Engineer: The target is a phage protein from Ralstonia, possibly just one domain of it: MNVTITSNEAQAEPATTVPTGNLNDGMTVTDAKGRSITLKRPTLLAQFCLVEAAGESASNAVYMNMVRPILFVTAINGESVLQPTTKLQVDSLIQRLGEEGYEAIATALLVEMGATTQEEEIASLKK

The starting design is an 83-residue minibinder: SEEELIKEAFRGLIEESMEEVRKLAEEVADDEELTAEGEKALEKIEEMKEKKDDPEELLEALIAAGLLFWFFRRAVRRRRRRR

Predicted complex (target, then binder):
Amino acid sequence: MNVTITSNEAQAEPATTVPTGNLNDGMTVTDAKGRSITLKRPTLLAQFCLVEAAGESASNAVYMNMVRPILFVTAINGESVLQPTTKLQVDSLIQRLGEEGYEAIATALLVEMGATTQEEEIASLKK
Amino acid sequence: SEEELIKEAFRGLIEESMEEVRKLAEEVADDEELTAEGEKALEKIEEMKEKKDDPEELLEALIAAGLLFWFFRRAVRRRRRRR
């Protein structure tokens, strides 16, 4: 009998006001064009794949600063965004996202950084 | 170790990215609100670079620097269009 197992998961402690979705499980934001952009915490593999796709441009700090934010993007309007494997694919994704997509990514990252910073400050004080 | 090399590489990239942000910030230094927000963001990214010891968290700081760079580059572009 598994009666005892079910009682505790129903008591989700706090319904925190942390925004719906999170970067670990997938967060969806709406950009200024009305597109639904799905974001997820990037992996180290995704970063290494981006460097490889950028090729010679990977040594260009300006270019890399401009393109790294795409590492968060997993879908646009519900359609999966494949990991770019060539510079043309990277550049096309940047152009597709545009200013509106980048603002949506920034919004999601600000939320995640705010939540993370707050928890780290609390953990630091407990020590 | 391989993890330590990755972390050192990310810290160097974060420093490099922040330097590029500072160069752009000089071009729009007369925008006091943007400059103040940019300085706070840079301070946060510097804190993440120094405090985080997980390669994935350092990667997030690096991406945040890239986003900040993008915002300042946009501000510079908008200023140039108004000339």

Where do they meet?

Analyst: On a mostly helical surface of the target, where nonpolar residues such as Leu44, Met66, Pro69, Phe72 and Leu109 lie near charged ones such as Arg41, Glu99 and Glu103. The binder makes most of its contacts through its third helix. All structures and binding changes here are computed predictions, and none is measured.

Engineer: What does Leu59Gly, in that third helix, do?

Analyst: The variant ranks lower than the start. Leu59 packs against the target's Pro42, Leu44 and Gln47, whereas glycine offers only a backbone hydrogen bond to Gln47. That probably cannot replace the lost nonpolar surface.

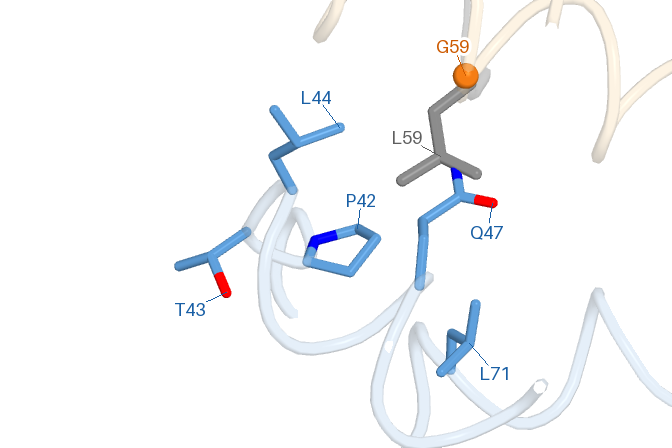
Leu59Gly near the target's Pro42, Leu44 and Gln47, with the old side chain gray, the new one orange and target residues blue. Throughout, dashed lines are the polar contacts of just the one model drawn; the text counts only contacts that most of the models share.

Engineer: And Arg78Val, near the end of the helix?

Analyst: Predicted binding is essentially unchanged, so the start remains the current lead. Arginine forms a salt bridge with the target's Glu99, and valine makes no lasting contact. The bridge seems dispensable, perhaps because the binder's Arg74 also pairs with Glu99.

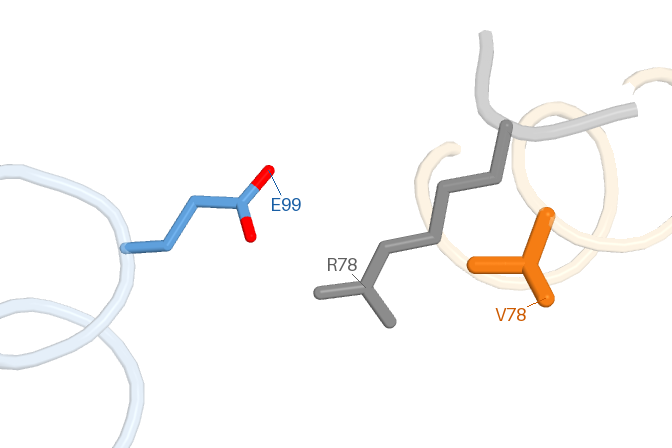
Arg78Val beside the target's Glu99.

Engineer: How does Leu59Val compare?

Analyst: It ranks lower. Valine keeps the contact with the target's Gln47 but loses Pro42 and Leu44, and the binder shifts. Being nonpolar is apparently not enough here without leucine's reach.

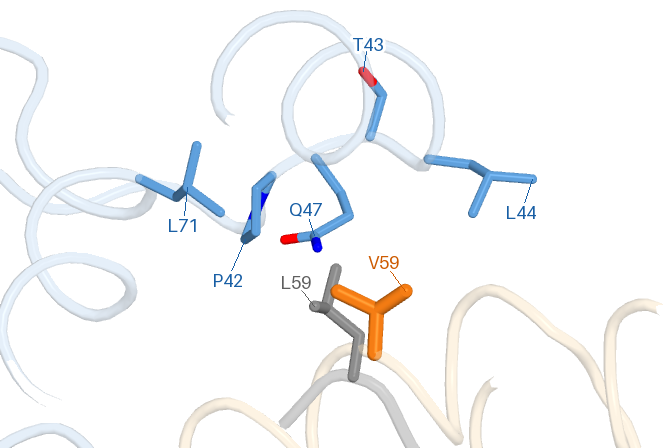
Leu59Val with the target's Pro42, Leu44 and Gln47.

Engineer: What about Arg73Pro, also in the third helix?

Analyst: Predicted binding is sharply reduced. Arg73 rests against the target's Met66, but the proline variant cannot be placed on the target with confidence. Proline lacks the backbone NH that a helix needs, so it plausibly distorts the main binding helix.

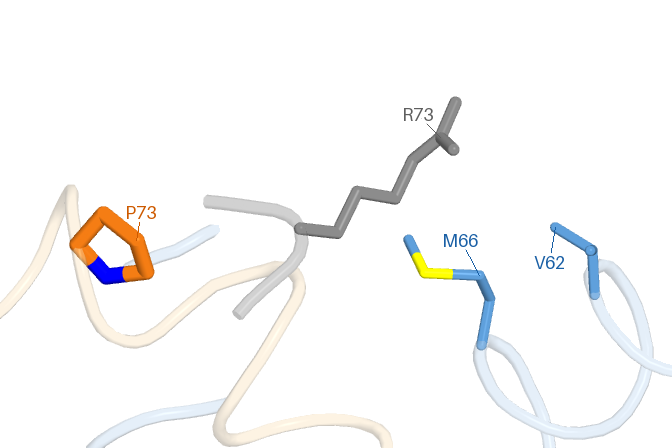
Arg73Pro laid onto the earlier design's pose, near the target's Val62 and Met66.

Engineer: What happens with Ile63Met?

Analyst: This variant ranks lower. Ile63 nestles among the target's Pro42, Arg68, Pro69, Leu71 and Phe72. Methionine loses both prolines, and the binder moves. A flexible, unbranched chain may fill this hollow less snugly than isoleucine.

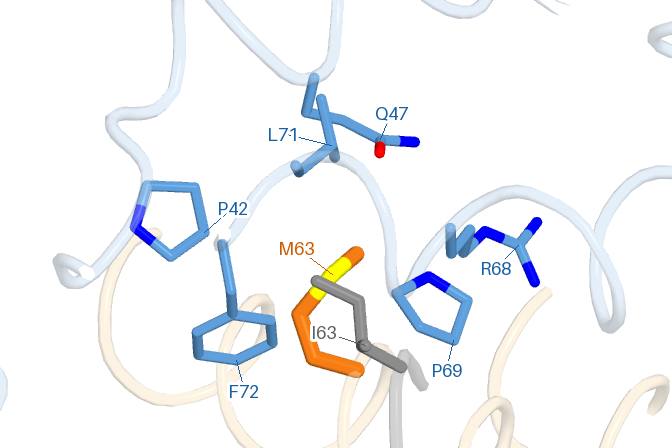
Ile63Met among the target's Pro42, Arg68, Pro69, Leu71 and Phe72.

Engineer: Over in the first helix, how does Glu20Leu fare?

Analyst: Predicted binding is improved, and this becomes the current lead. Glutamate only grazes the target's Ala61, Val62 and Asn65, and leucine likewise just brushes Ala61 and Asn65, so the contacts don't explain the gain. Removing a charge beside a largely nonpolar patch may help.

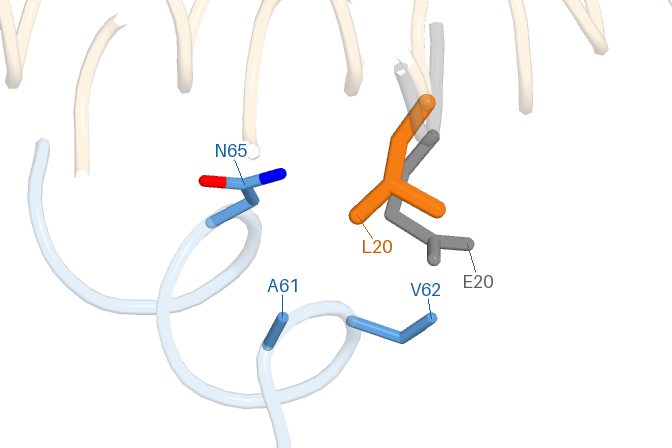
Glu20Leu near the target's Ala61, Val62 and Asn65.

Engineer: With Leu20 in place, what does Leu67Gln do in the third helix?

Analyst: It ranks below the current lead. Glutamine touches the same target residues as leucine: Pro69, Ile105, Ala106 and Leu109. All are nonpolar, so the likely cost is burying an amide without good hydrogen-bond partners. The binder's Met48 also loses the target's Met113.

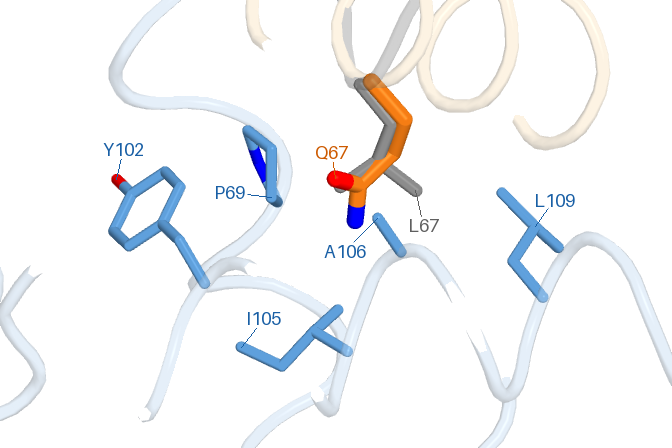
Leu67Gln against the target's Pro69, Ile105, Ala106 and Leu109.

Engineer: And Ile63Asn?

Analyst: That ranks far lower. Asparagine keeps the target's Arg68 and Phe72 but gives up Pro42, Pro69 and Leu71. Methionine at least stays nonpolar, while a short polar side chain probably mismatches this hollow in both shape and chemistry.

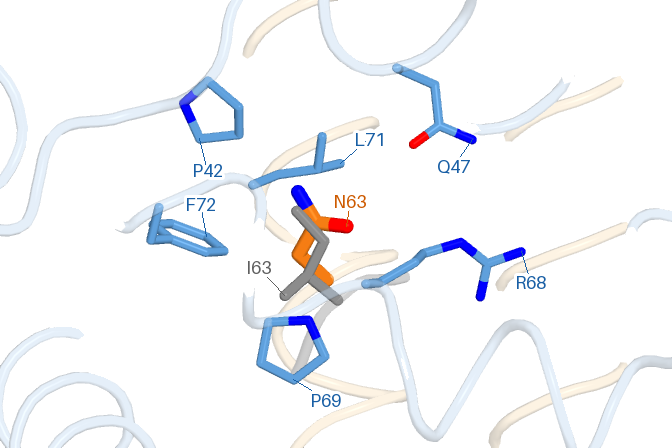
Ile63Asn with the target's Pro42, Arg68, Pro69, Leu71 and Phe72.

Engineer: What about Pro55Lys, where the third helix begins?

Analyst: Predicted binding is reduced. Lysine still touches the target's Leu44, as proline does, but the binder's neighbouring Glu56 no longer does. Proline is well suited to the first turn of a helix and may hold this end in position.

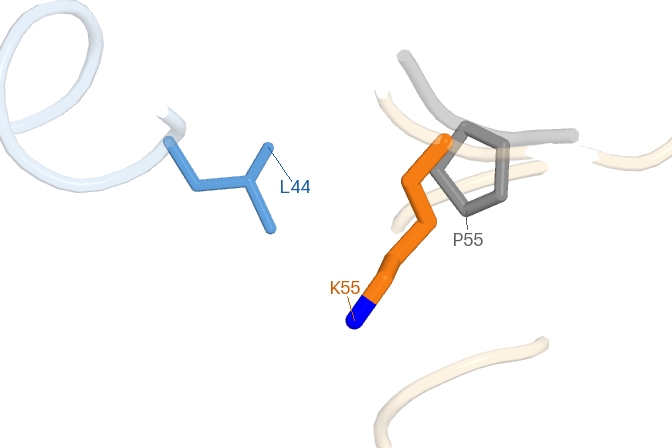
Pro55Lys beside the target's Leu44.

Engineer: How does Ala64Pro do, midway along that helix?

Analyst: The variant ranks lower. Alanine sits against the target's Met113, while proline only skims Met113 and Leu110. The binder shifts, and its Phe10 leaves the target's Leu44 and Gln47. A kink in the helix could account for such distant effects.

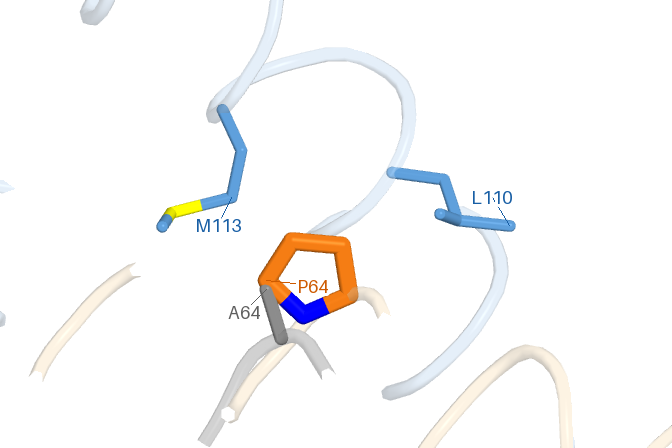
Ala64Pro near the target's Leu110 and Met113.

Engineer: What comes of Glu60Asp, one turn earlier?

Analyst: It ranks higher and is carried forward with Leu20. Glutamate lies against the target's Arg41 and Phe72 and forms a salt bridge with Arg41. Aspartate keeps the bridge and touches Met113 instead. The binder's Leu34 and Glu37 also pick up the target's C-terminal stretch, though contacts with the target's Pro42 and Leu71 disappear. The shorter acid may let the binder settle better while preserving the charge pair.

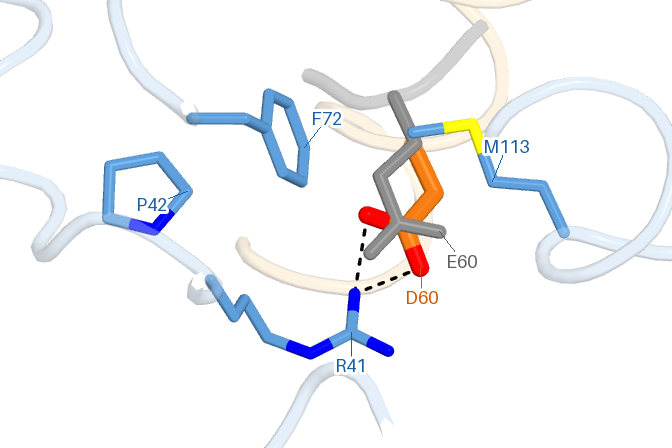
Glu60Asp with the target's Arg41, Phe72 and Met113.

Engineer: On that lead, what does Leu67Phe do?

Analyst: Predicted binding is greatly reduced. Leucine now contacts the target's Pro69, Tyr102, Ala106, Leu109 and Leu110. Phenylalanine gains Ile105 but loses Tyr102 and Leu110, and the new contacts of the binder's Leu34 and Glu37 vanish. Together with glutamine, this suggests a pocket that selects for shape as well as nonpolar character.

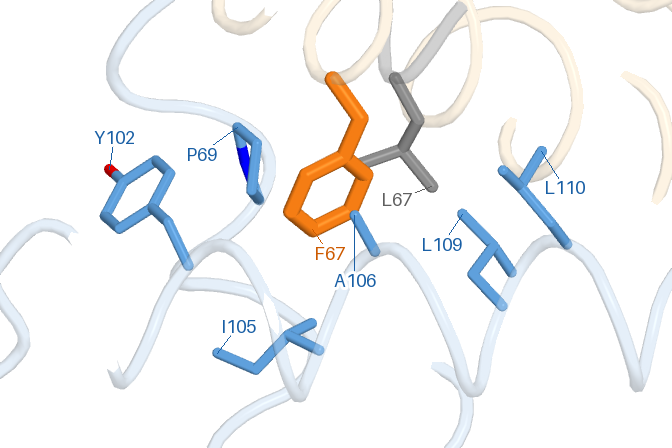
Leu67Phe among the target's Pro69, Tyr102, Ile105, Ala106, Leu109 and Leu110.

Engineer: And reversing the charge with Asp60Lys?

Analyst: It ranks lower. Aspartate's bridge to the target's Arg41 and its contact with Met113 give way to a lysine bridge with the target's Glu112. The binder's Glu56 takes over Arg41, but its Leu67 loses the target's Leu110. Salt bridges seem not to be interchangeable, and an acid apparently suits this spot.

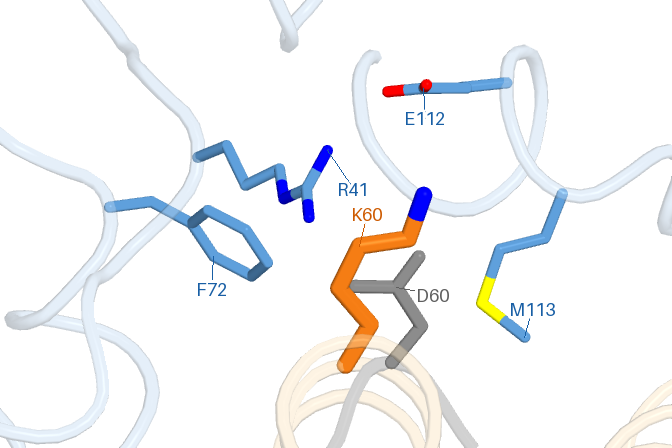
Asp60Lys with the target's Arg41, Glu112 and Met113.

Engineer: In the binder's second helix, how does Lys44Val fare?

Analyst: Predicted binding is improved, so Val44 joins Leu20 and Asp60 in the current lead. Both lysine and valine pack against Ala115 in a target loop, and a compact nonpolar group may suit alanine better. The binder's Leu20 now meets the target's Val62, and its Leu68 meets Leu110. Its Leu34 and Glu37 lose their contacts, which suggests those are not essential.

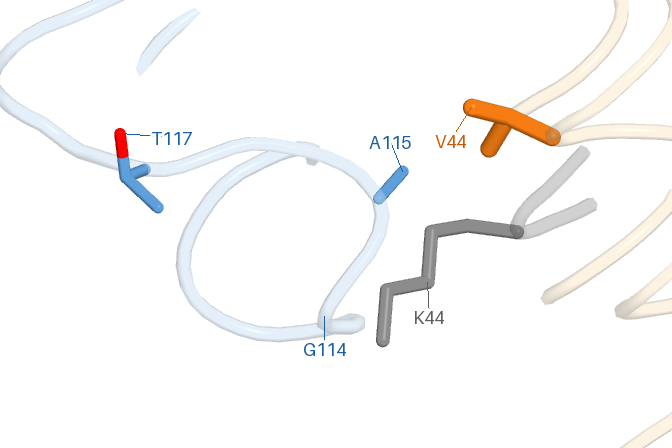
Lys44Val near the target's Gly114, Ala115 and Thr117.

Engineer: What does Leu59Ala do in this background?

Analyst: It ranks far lower. Leucine here packs only against the target's Gln47, which alanine hardly reaches. The binder shifts, undoing the contacts just gained by its Leu20 and Leu68. Glycine, valine and alanine all fall short, so leucine's bulk may help seat the whole binder.

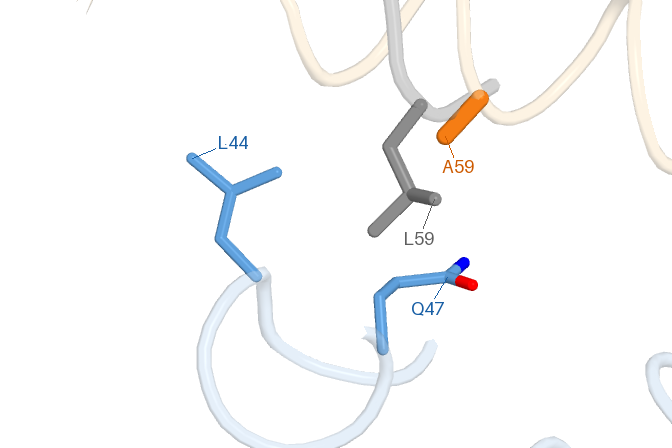
Leu59Ala beside the target's Leu44 and Gln47.

Engineer: What about Ser17Thr, in the first helix?

Analyst: The ranking stays about level, and the current lead keeps serine. Either hydroxyl can hydrogen-bond to the target's Asn65, which likely explains the tolerance. The binder's Trp70 loses the target's Met66 at no evident cost.

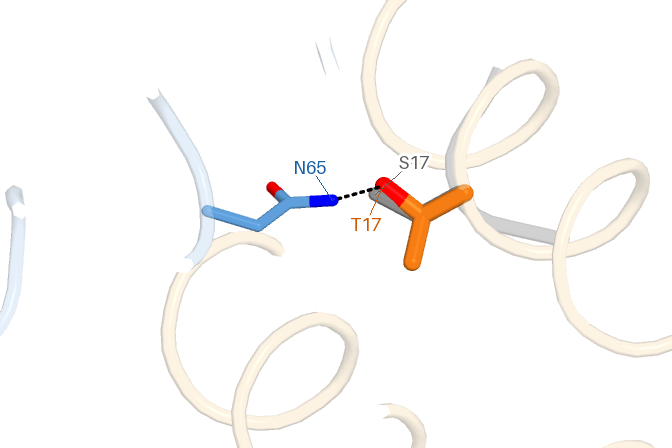
Ser17Thr beside the target's Asn65.

Engineer: And Phe71Val, in the third?

Analyst: Predicted binding is reduced by a wide margin. The ring lies across the target's Glu103, Ala106 and Leu110, whereas valine only brushes Leu110. The binder's Arg74 also loses its bridge to the target's Glu99. Valine is probably too small to cover this face of the target helix.

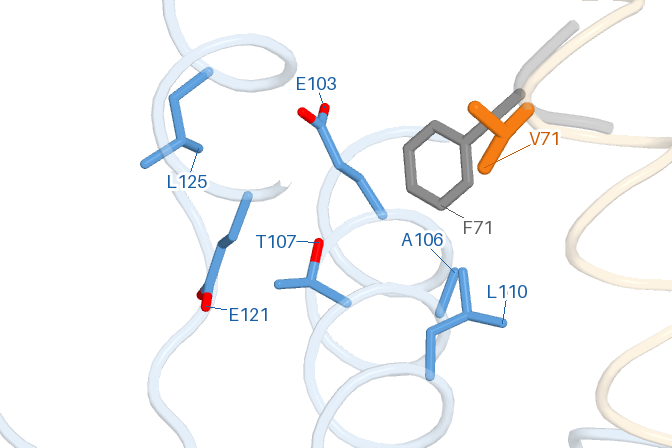
Phe71Val with the target's Glu103, Ala106 and Leu110.

Engineer: How does Ala64Trp turn out?

Analyst: It ranks far lower. Alanine in this lead sits lightly against the target's Leu110, Met113 and Ala115. Tryptophan presses on Met113, but the binder moves, its Val44 leaving the target's Ala115 and its Asp60 leaving Met113. The ring likely acts as a wedge. With proline also ranking lower, the position seems to need a small residue that favors a helix.

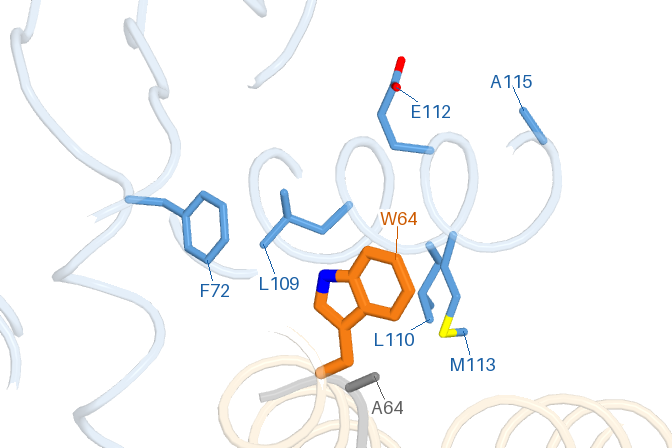
Ala64Trp near the target's Leu110, Met113 and Ala115.

Engineer: What about Met48Leu, in the binder's second helix?

Analyst: Predicted binding is strongly reduced. Methionine packs against the target's Ala115, while leucine merely grazes Met113. As the binder shifts, its Val44 loses Ala115, and its Asp60 and Ile63 lose Met113. Methionine's longer, unbranched chain may reach this loop in a way leucine cannot.

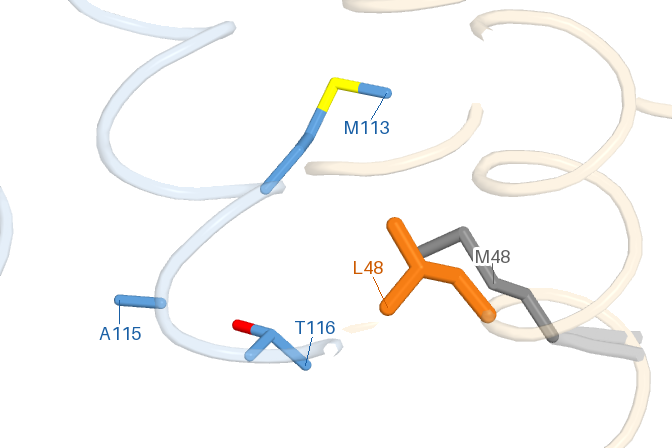
Met48Leu near the target's Met113 and Ala115.

Engineer: Which design is best overall?

Analyst: The one carrying Glu20Leu, Glu60Asp and Lys44Val. It ranks far higher than the start, and its interface is predicted with confidence. Its sequence is: SEEELIKEAFRGLIEESMELVRKLAEEVADDEELTAEGEKALEVIEEMKEKKDDPEELLDALIAAGLLFWFFRRAVRRRRRRR

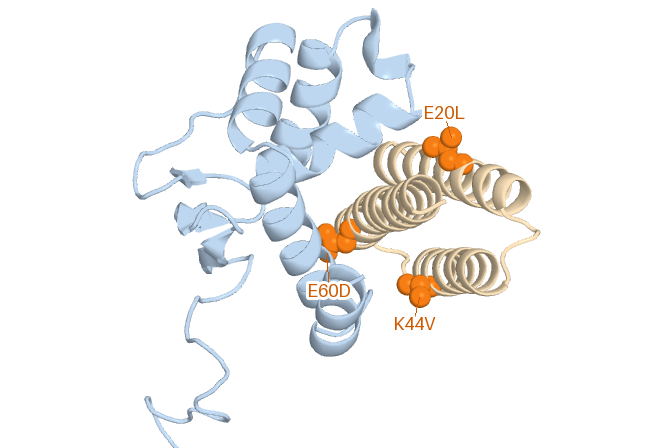
The final complex, with the target pale blue, the binder pale orange and side chains that differ from the start as orange spheres.

Engineer: So what does this target want from a binder?

Analyst: The predictions favor an unbroken third helix with closely fitted nonpolar side chains. The binder's Leu59 supplies bulk at the target's Gln47, its branched Ile63 fits against Arg68, Phe72 and Met113, its Leu67 fills the pocket between Pro69 and Leu109, and its Phe71 covers Ala106 and Leu110. Small Ala64 leaves room, and Pro55 suits the start of the helix.

Around that core, they favor a short acid at binder position 60 for the target's Arg41, valine at 44 and methionine at 48 for the target's Ala115, and leucine at 20 near the target's Val62. Serine or threonine serves at binder position 17, and Arg78 appears optional. The binder's Trp70 and Arg74 also contact the target around Glu99 and Glu103, but no variant tests them.

The predictions disfavor proline within the third helix, polar side chains at binder positions 63 and 67, smaller ones at 59 and 71, large rings at 64 and 67, and lysine at 60. Even mild nonpolar swaps at 48 and 63 rank lower, so shape appears to matter alongside chemistry.